# A nanobody against a pyridoxamine 5'-phosphate oxidase domain protein

The target is a pyridoxamine 5'-phosphate oxidase N-terminal domain-containing protein from the Terrabacteria group.

Target sequence: MNTAYFAWSPAFDIVWLSAPEARHSRNIRANPSAAVAVYRSTQTWGRADHGIQLFGRARELRGQAARAAESLYADRFSAYSSDLDAYRFYRLRPRRLKLFDEHALGGATFVTVAVGADGRLRWVRTETYV

Starting nanobody, numbered sequentially along the chain: QVQLVETGGGLVQAGGSLRLSCAASGNISSILNMGWFRQAPGKQRELVAAIDRDRITEYADSVKGRFTISRDNTKGSVYLQMNSLKPEDTAVYYCAALAGLGGALLTIYWGRGTQVTVSS

Co-folded model of the target and the binder:
């Protein structure tokens, strides 16, 4: 799982800024199949009460795509300051999301959502991993 | 924040019909998809039907041809017309809304549920 700072597009693309020599950046170059987890930190003492796992393909961005990611990132992080020589933008294009809600579903239970190429979301099923 | 309230559940004979309604309040403009899940005793909560903002629908195989989902984007309401009901449709039915990116990526909101009981 990646814990970097993330920005989101309306189509649920996830972008982040990272060094190309970082372990997760090298891992993406070797295998673009990737997962990202985002958890709400409203629960103290070691337990998130809801969150999302995103599964898809990630890649380093170049050219126009990198400039678009930079714009999205800068809109979210007002303190952002560019140093393009040291860092690169990366994008995960999710194909599947797993949502958990401990209060409604109980532990280890996820609602699976498929993400189409057009960005449309379809609820597929509920799954429990015990 | 989004709150969901279901109505229209009840007791009905096999072969009968019911119409469930779900009213959303709060940040209605953040809602992307709405849907109905159901949970029978001892079973996991399962998707019944879902609908996006463009009214594209999905149905569980077990309800296709019998159930119809619809929504009113302006009111933030979603409806489930249930026809040709069977005893195996007996469950608590929950309204759900998948809401946008706020401070977290995506969040699913649940109603309190409404009981549907289909007698033979």
């Amino acid at each position: 799982m990646n814990t970097a700072y993330f920005a989101w597009s309306p189509a649920f693309d996830i972008v982040w800024l990272s060094a190309p020599e970082a372990r997760h950046s090298r891992n993406i170059r070797a295998n673009p199949s990737a997962a990202v987890a985002v958890y709400r930190s409203t629960q103290t003492w070691g337990r998130a009460d809801h969150g999302i796992q995103l599964f898809g393909r990630a890649r380093e961005l170049r050219g126009q795509a990198a400039r678009a990611a930079e714009s999205l990132y800068a809109d979210r992080f007002s303190a952002y300051s560019s140093d393009l020589d040291a860092y690169r933008f990366y994008r995960l294009r999710p194909r599947r999301l797993k949502l958990f809600d401990e209060h409604a579903l109980g532990g280890a239970t996820f609602v699976t959502v498929a993400v189409g190429a057009d960005g449309r979301l379809r609820w597929v099923r509920t799954e429990t991993y015990v | 924040q989004v709150q969901l309230v279901e109505t229209g559940g009840g007791l009905v004979q096999a072969g009968g019909s019911l119409r469930l309604s779900c009213a959303a309040s709060g940040n209605i403009s953040s809602i992307l998809n709405m849907g109905w899940f159901r949970q029978a005793p001892g079973k996991q909560r399962e998707l019944v039907a879902a609908i996006d903002r463009d009214r594209i629908t999905e149905y569980a195989d077990s309800v296709k041809g019998r159930f119809t989902i619809s929504r009113d984007n302006t009111k933030g309401s979603v409806y489930l017309q249930m026809n040709s009901l069977k005893p195996e449709d007996t469950a608590v039915y929950y309204c759900a809304a998948l809401a946008g990116l706020g401070g977290a990526l995506l969040t699913i909101y649940w109603g309190r549920g409404t009981q549907v009981t289909v007698s033979s």

All structures here are computed rather than measured, so every effect on binding is a prediction.

## CDR1 and CDR3 at the target surface

What happens when the binder takes N33F and G35Y together? In CDR1, N33 hydrogen-bonds to the backbone of target L121, and G35 grazes target W123. The pair is predicted to be very harmful relative to the parent sequence, the best design so far and here the starting one. No reliable binding mode emerges. Two new rings may crowd the interface, but their effects cannot be separated.

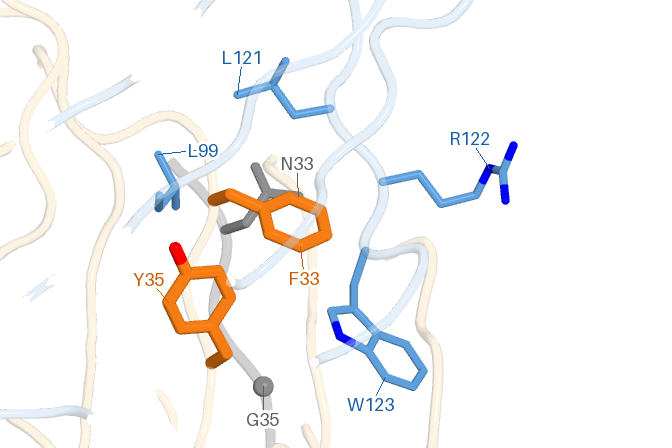
N33F and G35Y near target L99, L121, R122 and W123, with old side chains in gray, new ones in orange and target residues in blue. Each close-up shows one of several predicted models, with close polar atoms joined by dashes; only those that persist from model to model count as bonds in the text.

How does L32W fare, given that this CDR1 leucine rests against target F12? The mutation is predicted to be harmless, with no clear benefit, so the parent sequence stays. The tryptophan reaches both target F12 and L121. Meanwhile binder I108 trades target W123 for L99 and binder L106 loses target I52, so gains and losses may cancel.

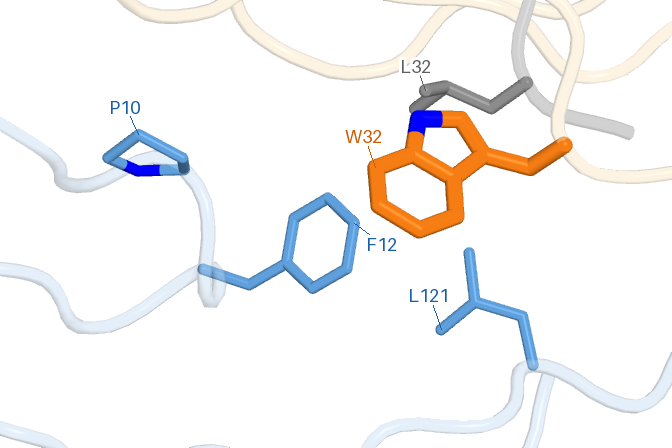
L32W with target P10, F12 and L121.

Binder L98, in CDR3, lies against target W123. What does L98V do? This variant is predicted to be harmful. Valine only brushes target L99, binder I108 leaves target W123, and binder W110 loses its hydrogen bond to target D101. The shorter side chain probably cannot fill the space beside the tryptophan ring.

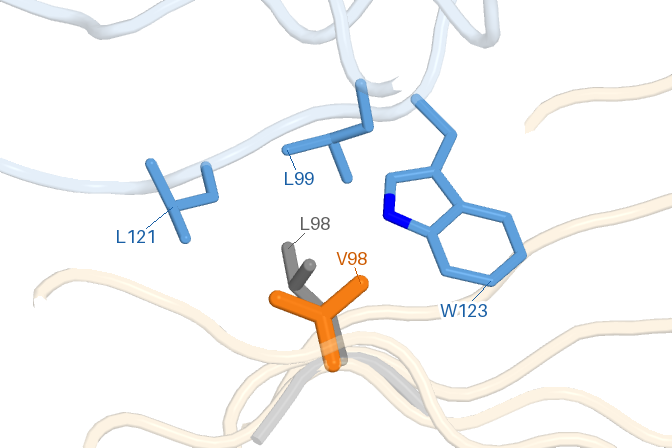
L98V with target L99, L121 and W123.

Binder A96, at the base of CDR3, also meets target W123. What if it becomes tryptophan? A96W is predicted to be severely harmful, and the complex has no dependable arrangement. Where a methyl group already reaches the target, a double ring likely has no room.

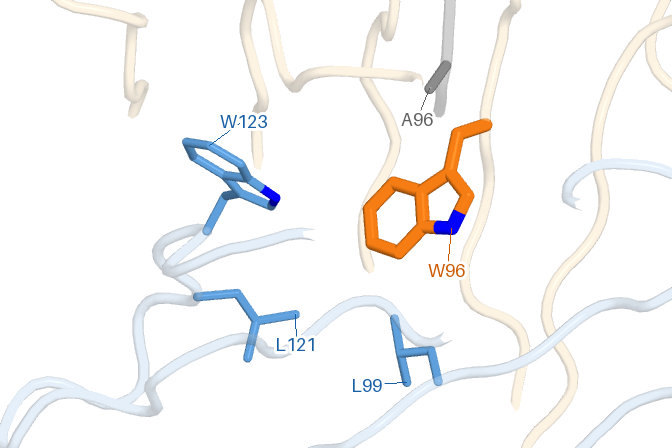
A96W with target L99, L121 and W123.

What about L98G, which removes the binder leucine lying against target W123? It is predicted to be very harmful, leaving the nanobody's placement uncertain. Together with the valine result, this suggests that the position needs leucine's hydrophobic reach. Glycine may also loosen the loop.

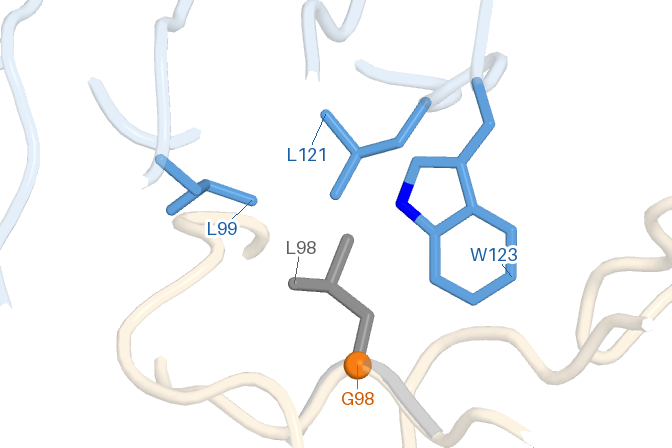
L98G laid onto the parent's pose, with target L99, L121 and W123.

Binder T107, in CDR3, makes only glancing contact with target R40. What follows from T107V? The mutation is predicted to be strongly harmful, and no convincing complex forms in the model. So faint a contact does not explain this. Valine has threonine's shape without its hydroxyl, which might help hold the loop's conformation.

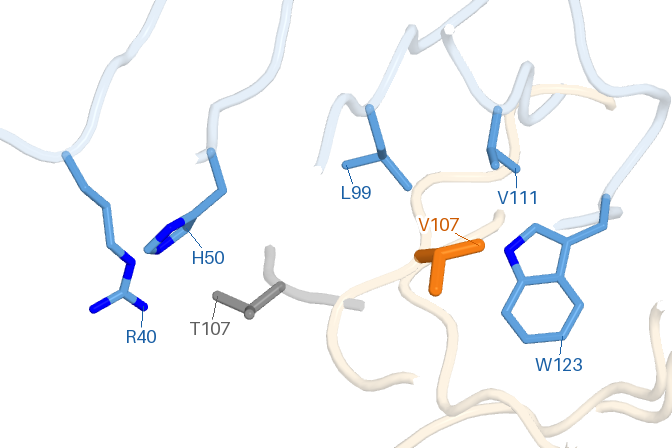
T107V laid onto the parent's pose, with target R40, H50, L99, V111 and W123.

How does N33T alone affect the binder, whose asparagine bonds to the backbone of target L121? It is predicted to be harmful. Threonine makes no lasting target contact, and a new backbone hydrogen bond from binder A104 to target W8 does not compensate. Threonine is polar, but probably too short to reach the target's strand.

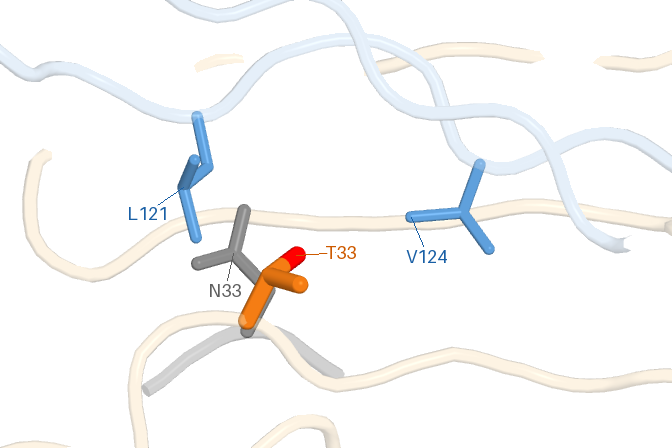
N33T with target L121 and V124.

## The polar edge and the hydrophobic patches

Binder D54, in CDR2, lies against target R120 and forms a salt bridge with it. What is the effect of D54F? The variant is predicted to be harmful. Phenylalanine finds no steady partner, and the links from binder E58 to target R122 and binder W110 to target D101 disappear, despite some new CDR3 contacts. The arginine likely favors an opposite charge over a nonpolar ring.

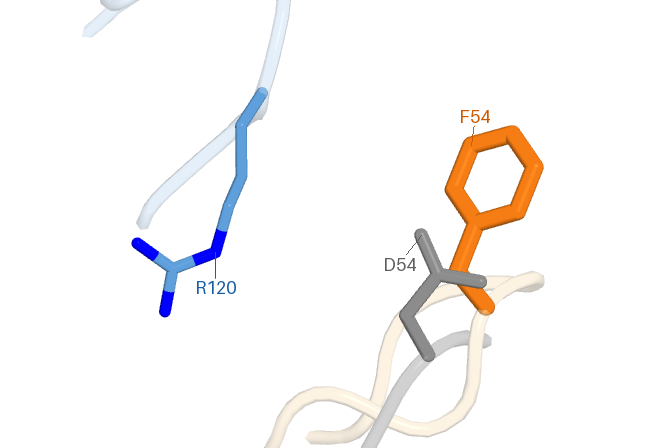
D54F with target R120.

Binder G35 and A97 each just skim target W123. What comes of combining G35V and A97E? The pair is predicted to be harmful, with no trustworthy pose. Added bulk at 35 or a poorly placed charge at 97 could be responsible, but this variant cannot distinguish them.

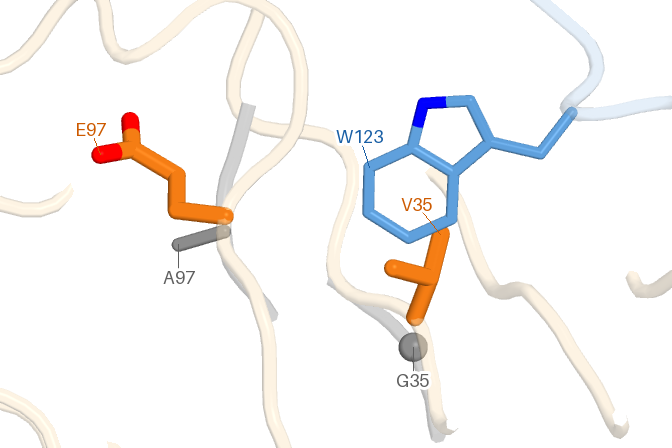
G35V and A97E laid onto the parent's pose, with target W123.

Binder L105, in CDR3, nestles among target W8, I14, I52 and L54. How does L105M compare? It is predicted to be harmless but no improvement, and is not carried forward. Methionine keeps target W8 while exchanging the other partners for V38 and R40. A flexible, nonpolar chain can apparently find comparable packing nearby.

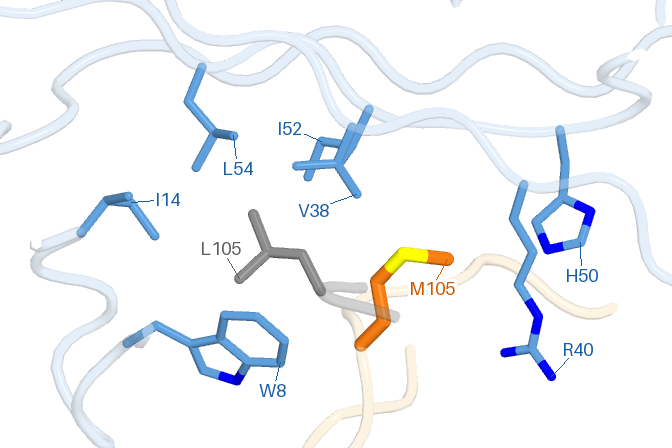
L105M with target W8, I14, V38, R40, I52 and L54.

What do G35R and A50L do together? Binder G35 is at the margin of target W123, and A50, in CDR2, sits against it. The combination is predicted to be very harmful, and the model cannot place the nanobody with confidence. Both mutations add volume near the same ring, so crowding is plausible, though neither can be singled out.

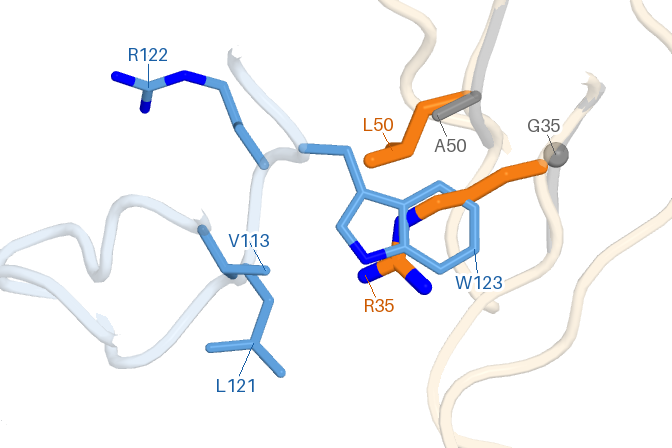
G35R and A50L laid onto the parent's pose, with target V113, L121, R122 and W123.

What if N33W replaces the binder amide that bonds to the backbone of target L121? This is predicted to be harmful, and no well-defined binding mode results. A bulky ring probably cannot reproduce asparagine's close polar fit against the strand.

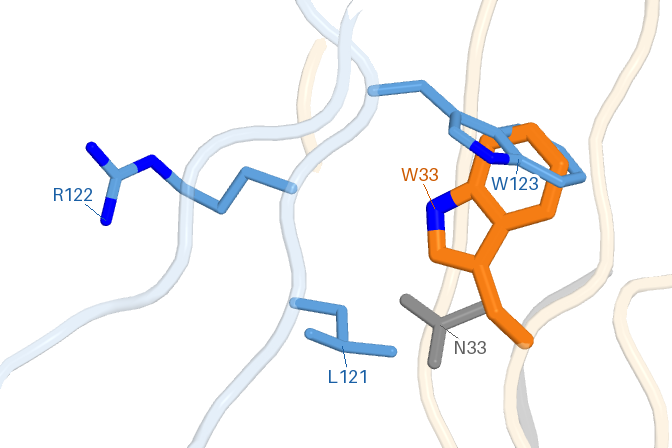
N33W laid onto the parent's pose, with target L121, R122 and W123.

How does L105Y fare in the spot where the binder's leucine meets target W8, I14, I52 and L54? The mutation is predicted to be harmful. Tyrosine leaves that whole patch to lie against target R40 and hydrogen-bond to it. Unlike methionine it loses even W8, which suggests that a new polar contact does not repay the lost hydrophobic burial.

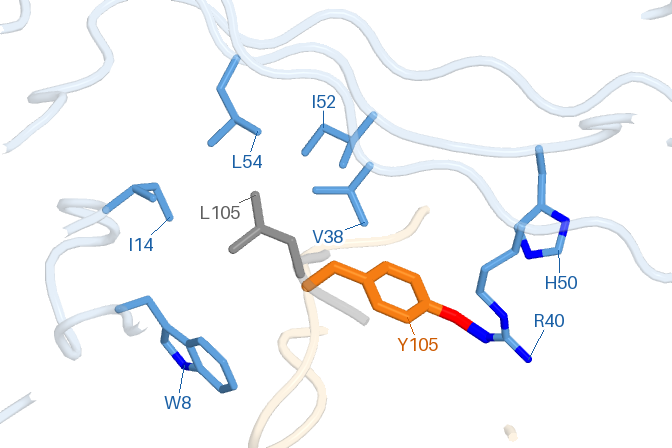
L105Y with target W8, I14, R40, I52 and L54.

## Along the strand from target R120 to W123

Binder E58, in CDR2, rests on target R122 and forms a salt bridge with it, while A97 grazes target W123. What happens with E58N plus A97T? The pair is predicted to be helpful and becomes the parent sequence. N58 still touches target R122 but swaps the salt bridge for a hydrogen bond to the backbone of target W123. T97 remains peripheral, and binder L98 and I108 gain target L99. The backbone bond is a plausible contributor, although neither mutation was tried alone.

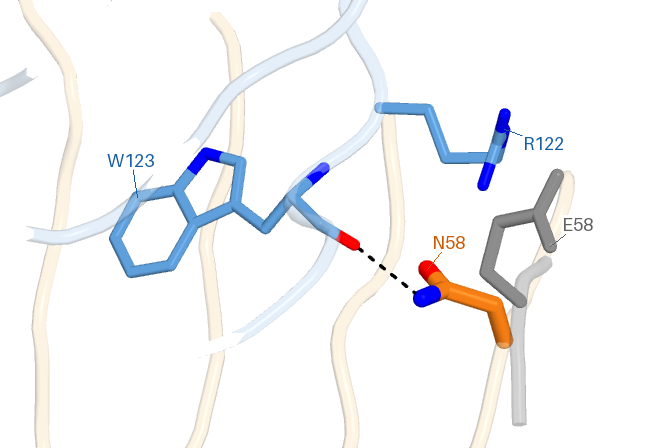
E58N with target R122 and W123.

In this parent sequence, binder N33 touches target L121 and W123 and keeps its bond to the L121 backbone. What does N33E change? It is predicted to be harmless, without a gain, so asparagine stays. Glutamate lies against target R122 and W123 and bonds to the W123 backbone. Framework contacts rearrange, and binder D52 loses its salt bridge with target R120. Unlike threonine or tryptophan, glutamate still finds the strand's backbone, which may explain the tolerance.

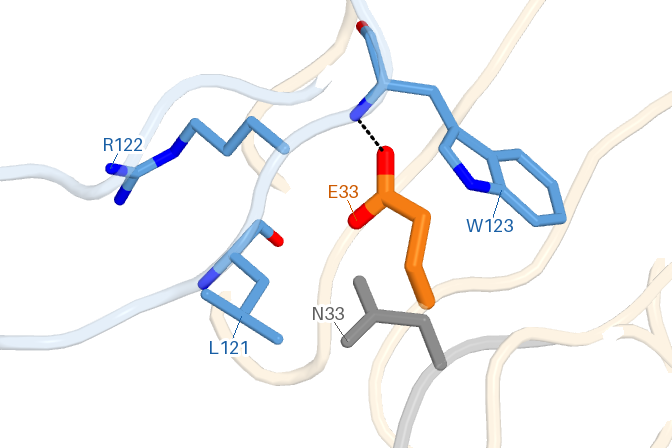
N33E with target L121, R122 and W123.

What is the effect of L32Y, at the binder leucine that leans on target F12? The variant is predicted to be helpful and becomes the parent sequence. Tyrosine spans target F12 and L121, and binder L106 gains target L121, though a few contacts elsewhere lapse. Wider coverage of this hydrophobic patch may help. However, tryptophan reached the same residues without benefit in an earlier parent, so the contacts alone do not explain the difference.

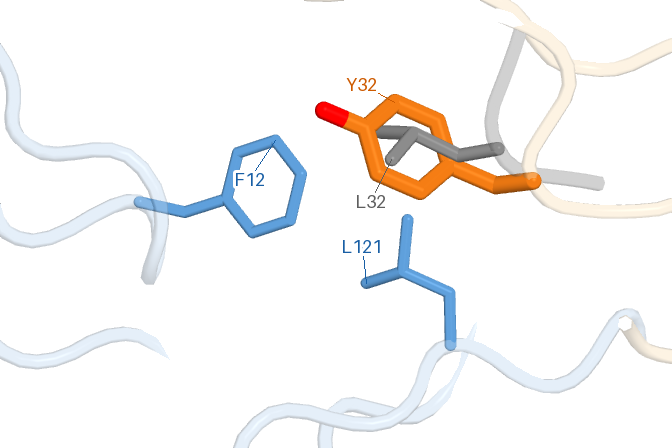
L32Y with target F12 and L121.

Binder A50 presses its methyl group against target W123. What does A50G do? It is predicted to be helpful and is kept. Glycine hardly touches the ring, but binder N33 regains contact with it and the backbone of binder M34 now hydrogen-bonds to target W123. Binder Q44 regains target T126, while binder L106 loses target I52. Removing the methyl may let the tryptophan settle closer to the nanobody's backbone.

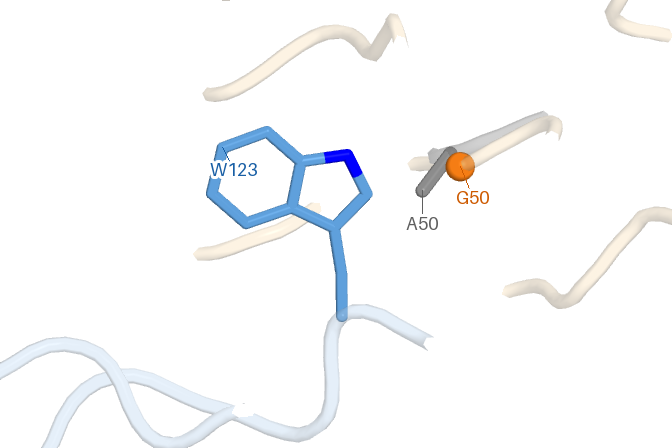
A50G with target W123.

## The whole interface

The best design carries L32Y, A50G, E58N and A97T. It is predicted to be much better than the starting nanobody, although its modeled interface is only moderately confident.

Final sequence: QVQLVETGGGLVQAGGSLRLSCAASGNISSIYNMGWFRQAPGKQRELVAGIDRDRITNYADSVKGRFTISRDNTKGSVYLQMNSLKPEDTAVYYCATLAGLGGALLTIYWGRGTQVTVSS

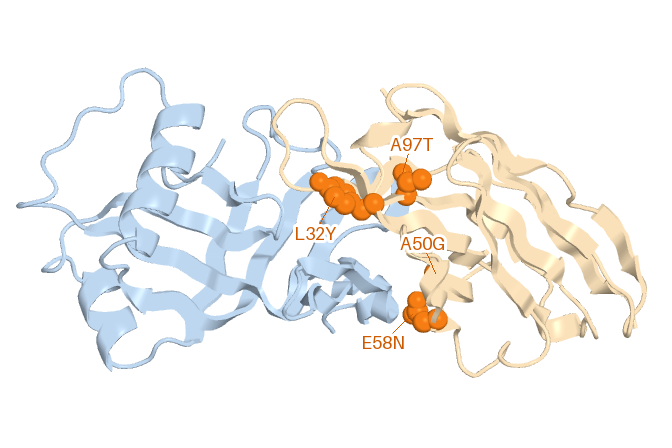
The final complex, with the target in pale blue, the binder in pale orange and side chains that differ from the start as orange spheres.

The predictions favor a binder built around target W123. Binder F37, L47, A96, L98 and I108 surround it with nonpolar side chains, and leucine at 98 outperforms shorter residues. Nearby, small residues are favored: glycine at 50, alanine at 96 and probably glycine at 35, which was only changed alongside other mutations.

Along the target strand, the predictions favor polar groups that reach its backbone, with asparagine or glutamate at binder position 33 and asparagine at 58, the latter tested together with T97. Binder D52 and D54 supply negative charge for target R120. Framework residues Q44, R45 and W110 add hydrogen bonds in the model, but were never varied.

On the hydrophobic patches, the predictions favor tyrosine at binder position 32 over target F12 and L121, and leucine or methionine at 105 against target W8. They argue against adding bulk beside target W123, placing aromatic rings at binder positions 33, 54 or 105, and replacing binder T107 with valine, however minor its target contact looks.